Side-chain changes in a minibinder designed against human Mucin-6

The site on human Mucin-6 (MUC6) posed a problem of mixed chemistry. Its β-strands displayed largely nonpolar side chains, while nearby loops offered acidic groups and exposed backbone. A helical binder had to cover the first kind of surface while accommodating the second. All structures and binding effects described here were inferred by computation, and none was observed experimentally.

The target sequence was: GHCSLEGGSFVTTFDARPYRFHGTCTYILLQSPQLPEDGALMAVYDKSGVSHSETSLVAVVYLSRQDKIVISQDEVVTNNGEAKWLPYKTRNITVFRQTSTHLQMATSFGLELVVQLRPIFQAYVTVGPQFRGQTRGLCGNFNGDTTDDFTTSMGIAEGTASLFVDSWRAGNCPAALERETDPCS

The 89-residue starting binder was: DTLRKLARVLYWLAVMLMWEAERAFEAGNFEEAFRLAEEAGELIEYAIKLAEEAIKEGDTDPETEELLKEAEKLAKEVERFIAKVAEEL

Predicted starting complex, target first:
């Protein structure tokens, strides 16, 4: 399964459902029982440029009981709050520079993250077949059905991206719906 | 510049740990909530020091001052949360 975080807050789910949102928050991208140590992948979005409500990805975070890995658009890589030089390896996770413009986090548990640093900070999430039907978050539920990919944290399938995205916030931040009232339509 | 960038990462991590601490508190897992909040507090204290050092070294980017203000606000919220959790221990 493939999930992508591109450009100005464009997302494509594991079931290939595209959507866009405007938000300046931390969001749960992927939760699954297949991730060890209560692992979750999260995304941080912030304002971009001089646009009123335009937002973009600024960091990707893998959180578990053992590892708390942050990869920022400024090429800062940390684990558990400590800056790391690449390549960086734990028992189950390796973070390395794939090319001059891309970093990769490879894992033994079927999660792969590729981060494009330039020209635009973007992320590409790949999960193995064991994740099928067992994912939650902004990347959808990976069940082969796009009609319920906008399932909220409460288990309710929504028809709009903004309500879905707001439910996956992991922090105190303005709701995505309020940002959609910006004249950029 | 480098100091501001690291401070920002630590701030984001602290926000996420506090979100987890609040979920643990709501679930009645008070030891876990306390531990997560203490970790968040340590990260935010470090972020504040880095942001203050960046300003002292001549970082004039307004984002740095805003980060410092938000980090100080979060630090107070963490302290209040820790006190609340401690009452349940």
């Amino acid at each position: 399964g493939h999930c992508s975080l591109e450009g100005g807050s464009f997302v494509t789910t594991f079931d290939a459902r595209p959507y866009r949102f405007h938000g300046t928050c931390t969001y749960i991208l992927l939760q699954s029982p297949q991730l060890p140590e209560d692992g979750a992948l999260m995304a941080v979005y912030d304002k971009s440029g001089v646009s009123h409500s335009e937002t973009s990805l600024v960091a990707v975070v893998y959180l578990s009981r053992q590892d708390k890995i942050v990869i920022s658009q400024d090429e800062v890589v940390t684990n558990n709050g400590e800056a790391k030089w690449l390549p960086y390896k734990t028992r189950n996770i390796t973070v390395f520079r794939q090319t001059s413009t891309h970093l990769q986090m490879a894992t033994s548990f079927g999660l792969e993250l590729v981060v494009q640093l330039r020209p635009i900070f973007q992320a590409y999430v790949t999960v193995g077949p064991q994740f099928r039907g067992q994912t939650r978050g902004l990347c959808g539920n990976f069940n082969g059905d796009t009609t319920d990919d906008f399932t909220t944290s409460m288990g309710i399938a929504e028809g709009t991206a903004s309500l879905f995205v707001d439910s996956w916030r992991a922090g105190n931040c303005p709701a995505a719906l309020e940002r959609e009232t910006d004249p950029c339509s | 510049d480098t100091l501001r960038k690291l401070a920002r990462v630590l701030y984001w991590l602290a926000v996420m740990l506090m979100w987890e601490a609040e979920r643990a508190f709501e679930a009645g897992n008070f030891e876990e909530a306390f531990r997560l909040a203490e970790e968040a507090g340590e990260l935010i204290e470090y972020a504040i020091k880095l942001a203050e050092e960046a300003i002292k070294e001549g970082d004039t980017d307004p984002e740095t001052e805003e980060l410092l203000k938000e980090a100080e606000k979060l630090a107070k919220e963490v302290e209040r949360f820790i006190a609340k959790v401690a009452e349940e221990l």

Helix 1 of the binder supplied nearly all the initial contacts. Its V9, W12, M16 and W19 lay against the target's strands, while its K5 and R8 met target D74. Each round mutated the best design so far, called the parent. All mutations were in the binder.

Round 1 combined V9→T and M16→V and was predicted to be neutral, so the parent was kept. Threonine, similar to valine in shape, preserved the contacts of position 9 with target V70, V76 and T78. The shorter side chain at position 16 still reached target T26, M42 and L63, but no longer V61.

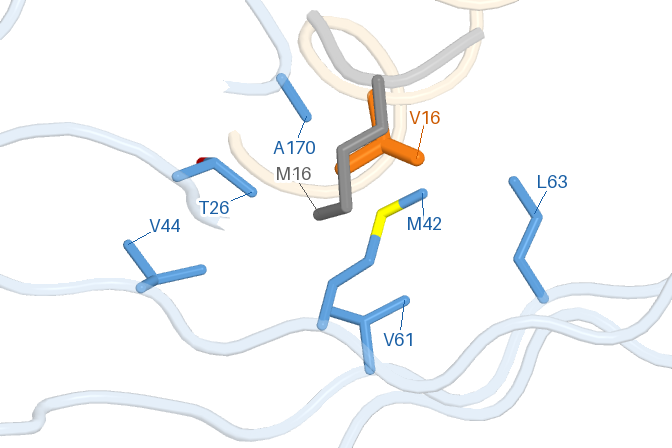
M16→V is shown with the old side chain in gray, the new one in orange, and target T26, M42, V44, V61, L63 and A170 in blue. In every panel, a dashed line is a polar contact in that particular model; the text goes by what most predictions agree on, which may be fewer bonds.

Round 2 paired M16→V with W19→F, giving a large predicted gain and a new parent. V16 again gave up target V61, and F19 kept target I28 and A170 while losing M42 and G171. Binder E20 came to rest against target L63, and binder R8 lost its salt bridge to target D74. Smaller side chains may have let helix 1 seat better, but neither mutation was tested alone.

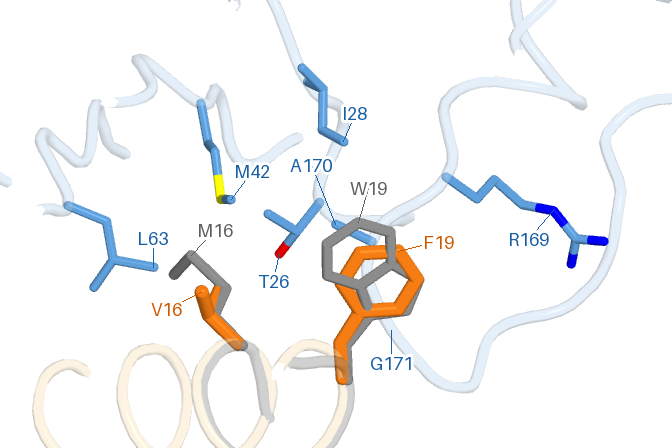
M16→V and W19→F are shown among target T26, I28, M42, L63, R169, A170 and G171.

In round 3, F19→W, G41→A, A83→E and A86→E were together predicted to boost binding slightly, and all were carried forward. The restored tryptophan kept target I28 and A170, regained G171 and hydrogen-bonded to the backbone of R169, which a phenylalanine ring cannot do. Position 41 in helix 2 and positions 83 and 86 in helix 3 made no lasting target contact. The benefit could not be assigned to one mutation, but round 2's advance evidently survived without phenylalanine.

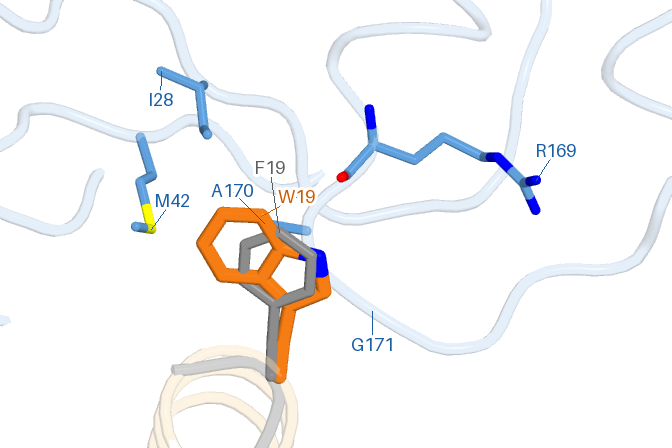
F19→W is shown beside target I28, M42, R169, A170 and G171.

Round 4, with E70→K and E83→A, left predicted binding about the same, and neither mutation was retained. Neither helix 3 position engaged the target. Elsewhere, the bridge from binder R8 to target D74 returned, while binder E63 approached the like-charged target D46.

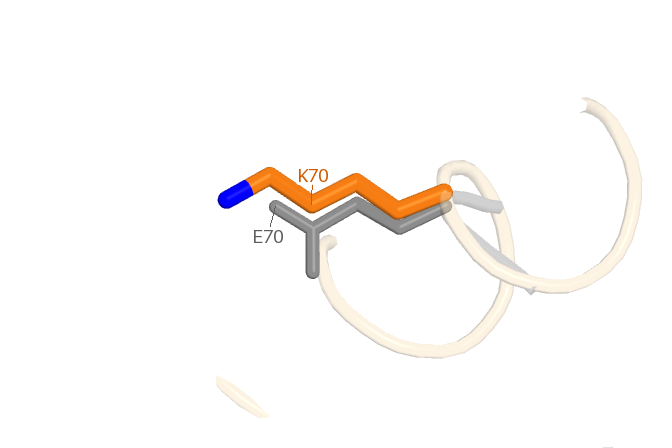
E70→K is shown, with no target residue near enough to draw.

Round 5 introduced T2→I, R8→K and E63→Q, a set predicted to be neutral and not adopted. In helix 1, I2 grazed target V76 and K8 formed a salt bridge with target D74, while Q63 in helix 3 had no regular partner. Binder W19 gained target M42, and binder K73 touched and hydrogen-bonded to target S185. Possibly offsetting this, binder L13 and E39 lost target K68, and binder V16 lost target T26.

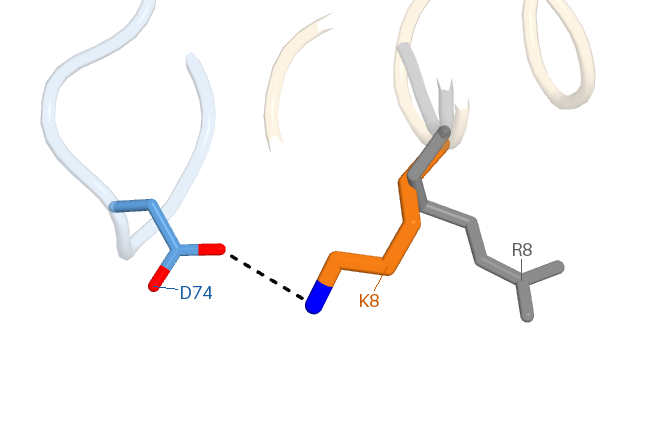
R8→K is shown with target D74.

Round 6 tested M18→L alone, with no appreciable predicted effect, and the parent stood. Although on helix 1, neither side chain maintained contact with the target, which may explain why this nonpolar exchange was tolerated. Binder W19 again picked up target M42.

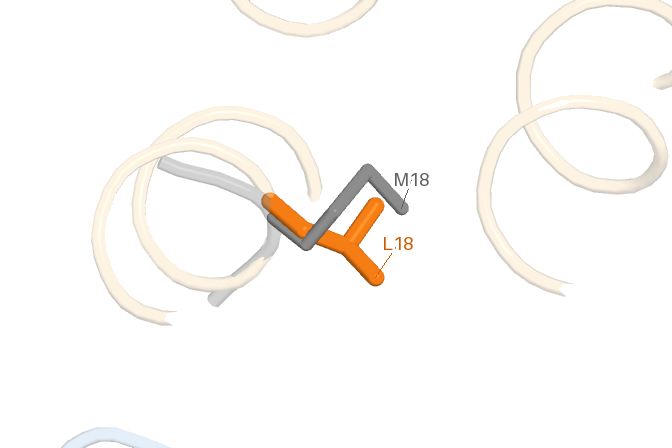
M18→L is shown, with no target residue in drawing range.

Round 7 isolated R8→K, which was predicted to be neutral and was set aside. Lysine formed a salt bridge with target D74 that the parent's arginine lacked, and binder W19 reached target M42. Charge pairs exposed to water often barely repay the cost of desolvation, which might have applied here.

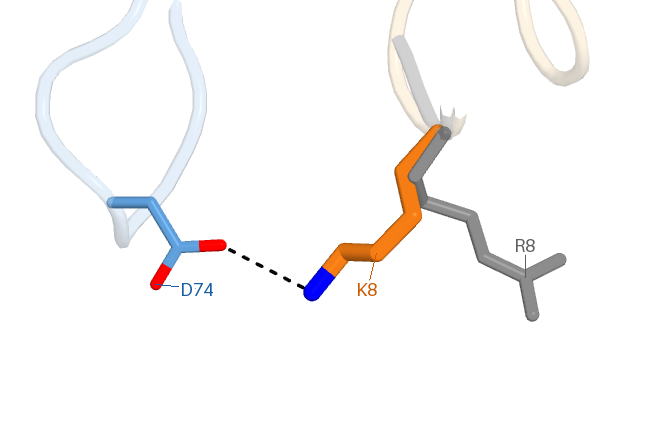
R8→K is shown next to target D74.

In round 8, K5→H was predicted to be slightly deleterious and was discarded. Histidine, near the start of helix 1, lay against target D74 as lysine had. Being mostly uncharged at neutral pH, it may have complemented that carboxylate less well. Binder V16 also lost target T26, although binder R8 and W19 gained target D74 and M42, respectively.

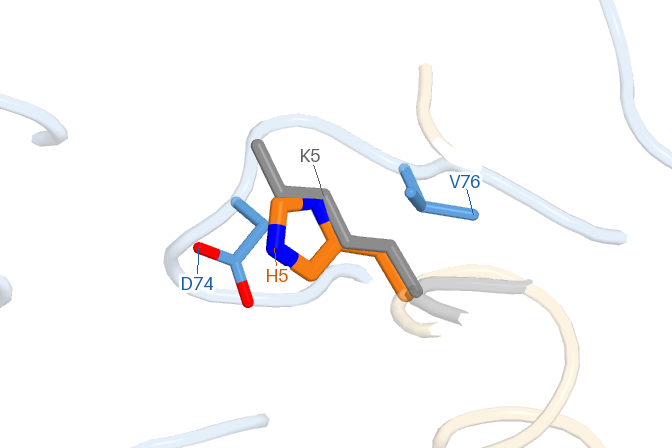
K5→H is shown with target D74 and V76.

Round 9 brought Y46→R and E86→A, and the modelled interface improved slightly, making this the parent. Tyrosine at position 46 of helix 2 had only brushed target G81. Arginine, long and positively charged, hydrogen-bonded to that residue's backbone and formed a salt bridge with target E82. Position 86 remained out of contact, and binder E39 lost target K68. The new polar contacts offered a plausible explanation, although the two mutations were not tested separately.

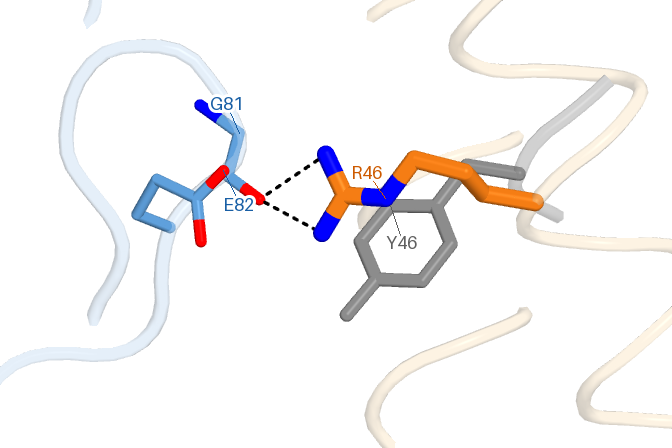
Y46→R is shown with target G81 and E82.

Round 10 combined R35→E, E42→K and E63→Q for neither a predicted gain nor a loss, leaving the parent in place. These charge changes in helices 2 and 3 lay outside the interface. Binder R8 bridged to target D74 and binder L13 met target V70, while binder V16 and W19 lost target T26 and G171, respectively.

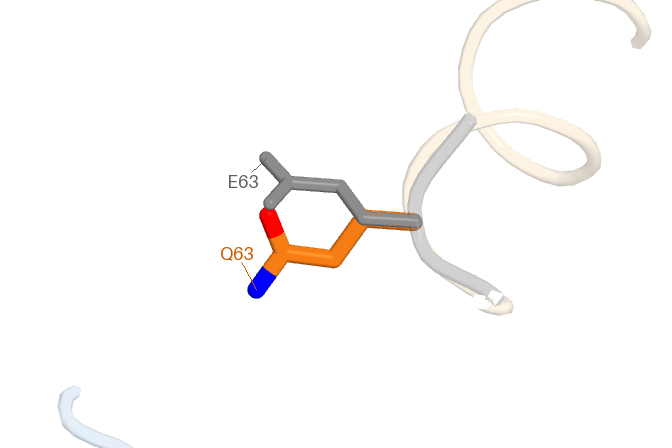
E63→Q is shown, with no target residue close enough to include.

In round 11, R46→H was predicted to be neutral, and arginine stayed. Histidine gave up both the hydrogen bond and the salt bridge, merely skimming target G81. Binder L13 and L17 gained target V70 and L63, respectively, and binder R35 neared the similarly charged target K68. Either the added packing compensated, or arginine's polar contacts mattered less than round 9 had suggested.

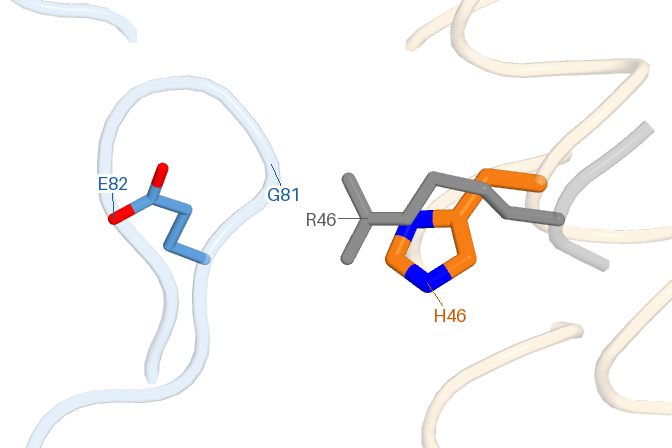
R46→H is shown beside target G81 and E82.

Round 12 made D1→S and E70→K, which left predicted binding essentially unchanged and were not kept. Neither the amino-terminal residue nor position 70 held on to the target, before or after. Binder R8 once more paired with target D74, and binder V16 lost target T26.

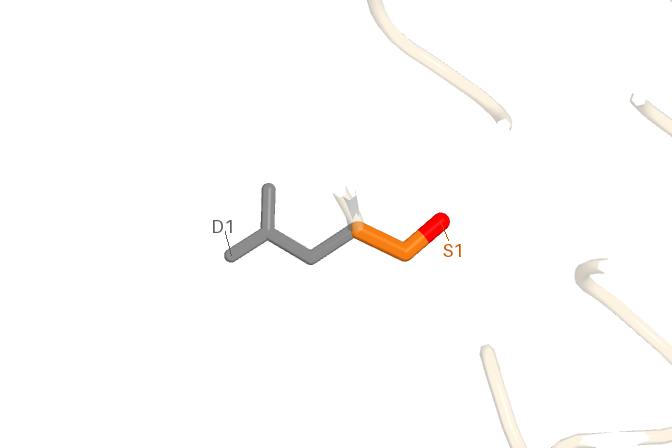
D1→S is shown, with no target residue close enough to appear.

Round 13 tested the reversions A41→G and E83→A, which were predicted to be neutral, so the parent remained. Neither position had a persistent target partner. This variant differed from the start only at positions 16 and 46, suggesting that those two changes sufficed for most of the accumulated predicted gain.

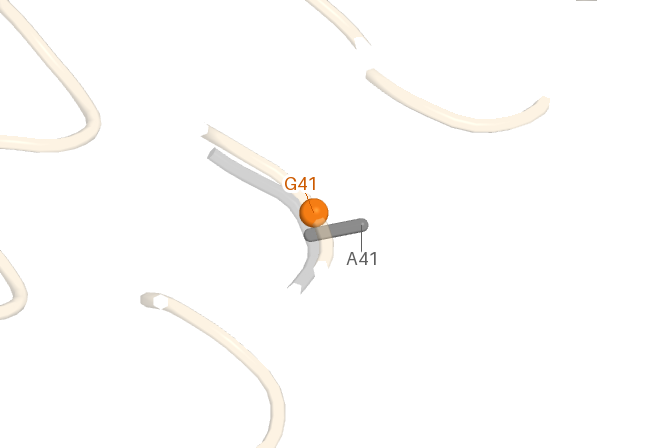
A41→G is shown, with no target residue near enough to draw.

Round 14 joined R8→K with E70→K, and the modelled interface neither improved nor deteriorated, so both were dropped. K8 again bridged to target D74, K70 stayed out of contact, and binder W19 lost target G171.

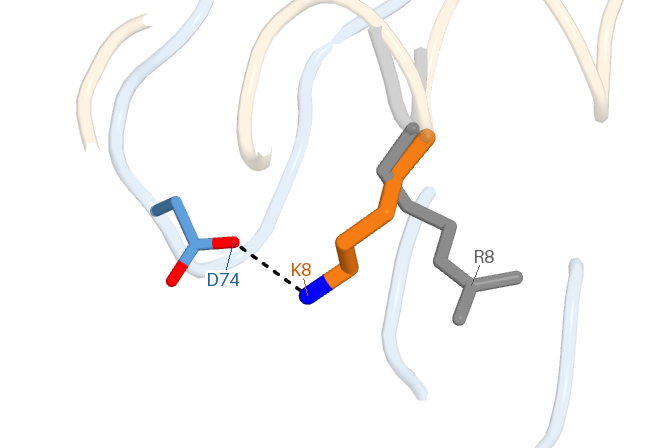
R8→K is shown alongside target D74.

The best design came from round 9 and was predicted to bind far better than the start. It carried M16→V, G41→A, Y46→R and A83→E, and its interface was modelled with confidence.

Its sequence was: DTLRKLARVLYWLAVVLMWEAERAFEAGNFEEAFRLAEEAAELIERAIKLAEEAIKEGDTDPETEELLKEAEKLAKEVERFIEKVAEEL

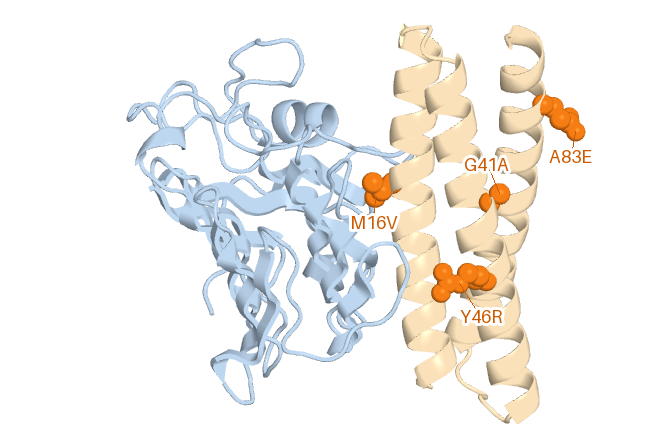
The final complex is shown with the target in pale blue, the binder in pale orange and side chains that differ from the start as orange spheres.

Overall, the predictions favored a nonpolar face on binder helix 1, with compact side chains at positions 9 and 16 and aromatic ones at 12 and 19. V9 covered target V70, V76 and T78, and V16 covered target T26, M42 and L63. Valine at 16 appeared in every improved design, although it brought no predicted gain alongside T9. W19 lay over target I28, A170 and G171, in a position that also accepted phenylalanine. W12, on target V44, V58 and A59, was never varied, nor were the supporting binder residues L10, L13, L17 and E20.

At the edges, the predictions mildly favored avoiding histidine in place of binder K5 beside target D74. Binder position 46, near target G81 and E82, accepted arginine or histidine about equally. Securing a salt bridge from binder position 8 or rearranging charges away from the interface offered no clear predicted benefit.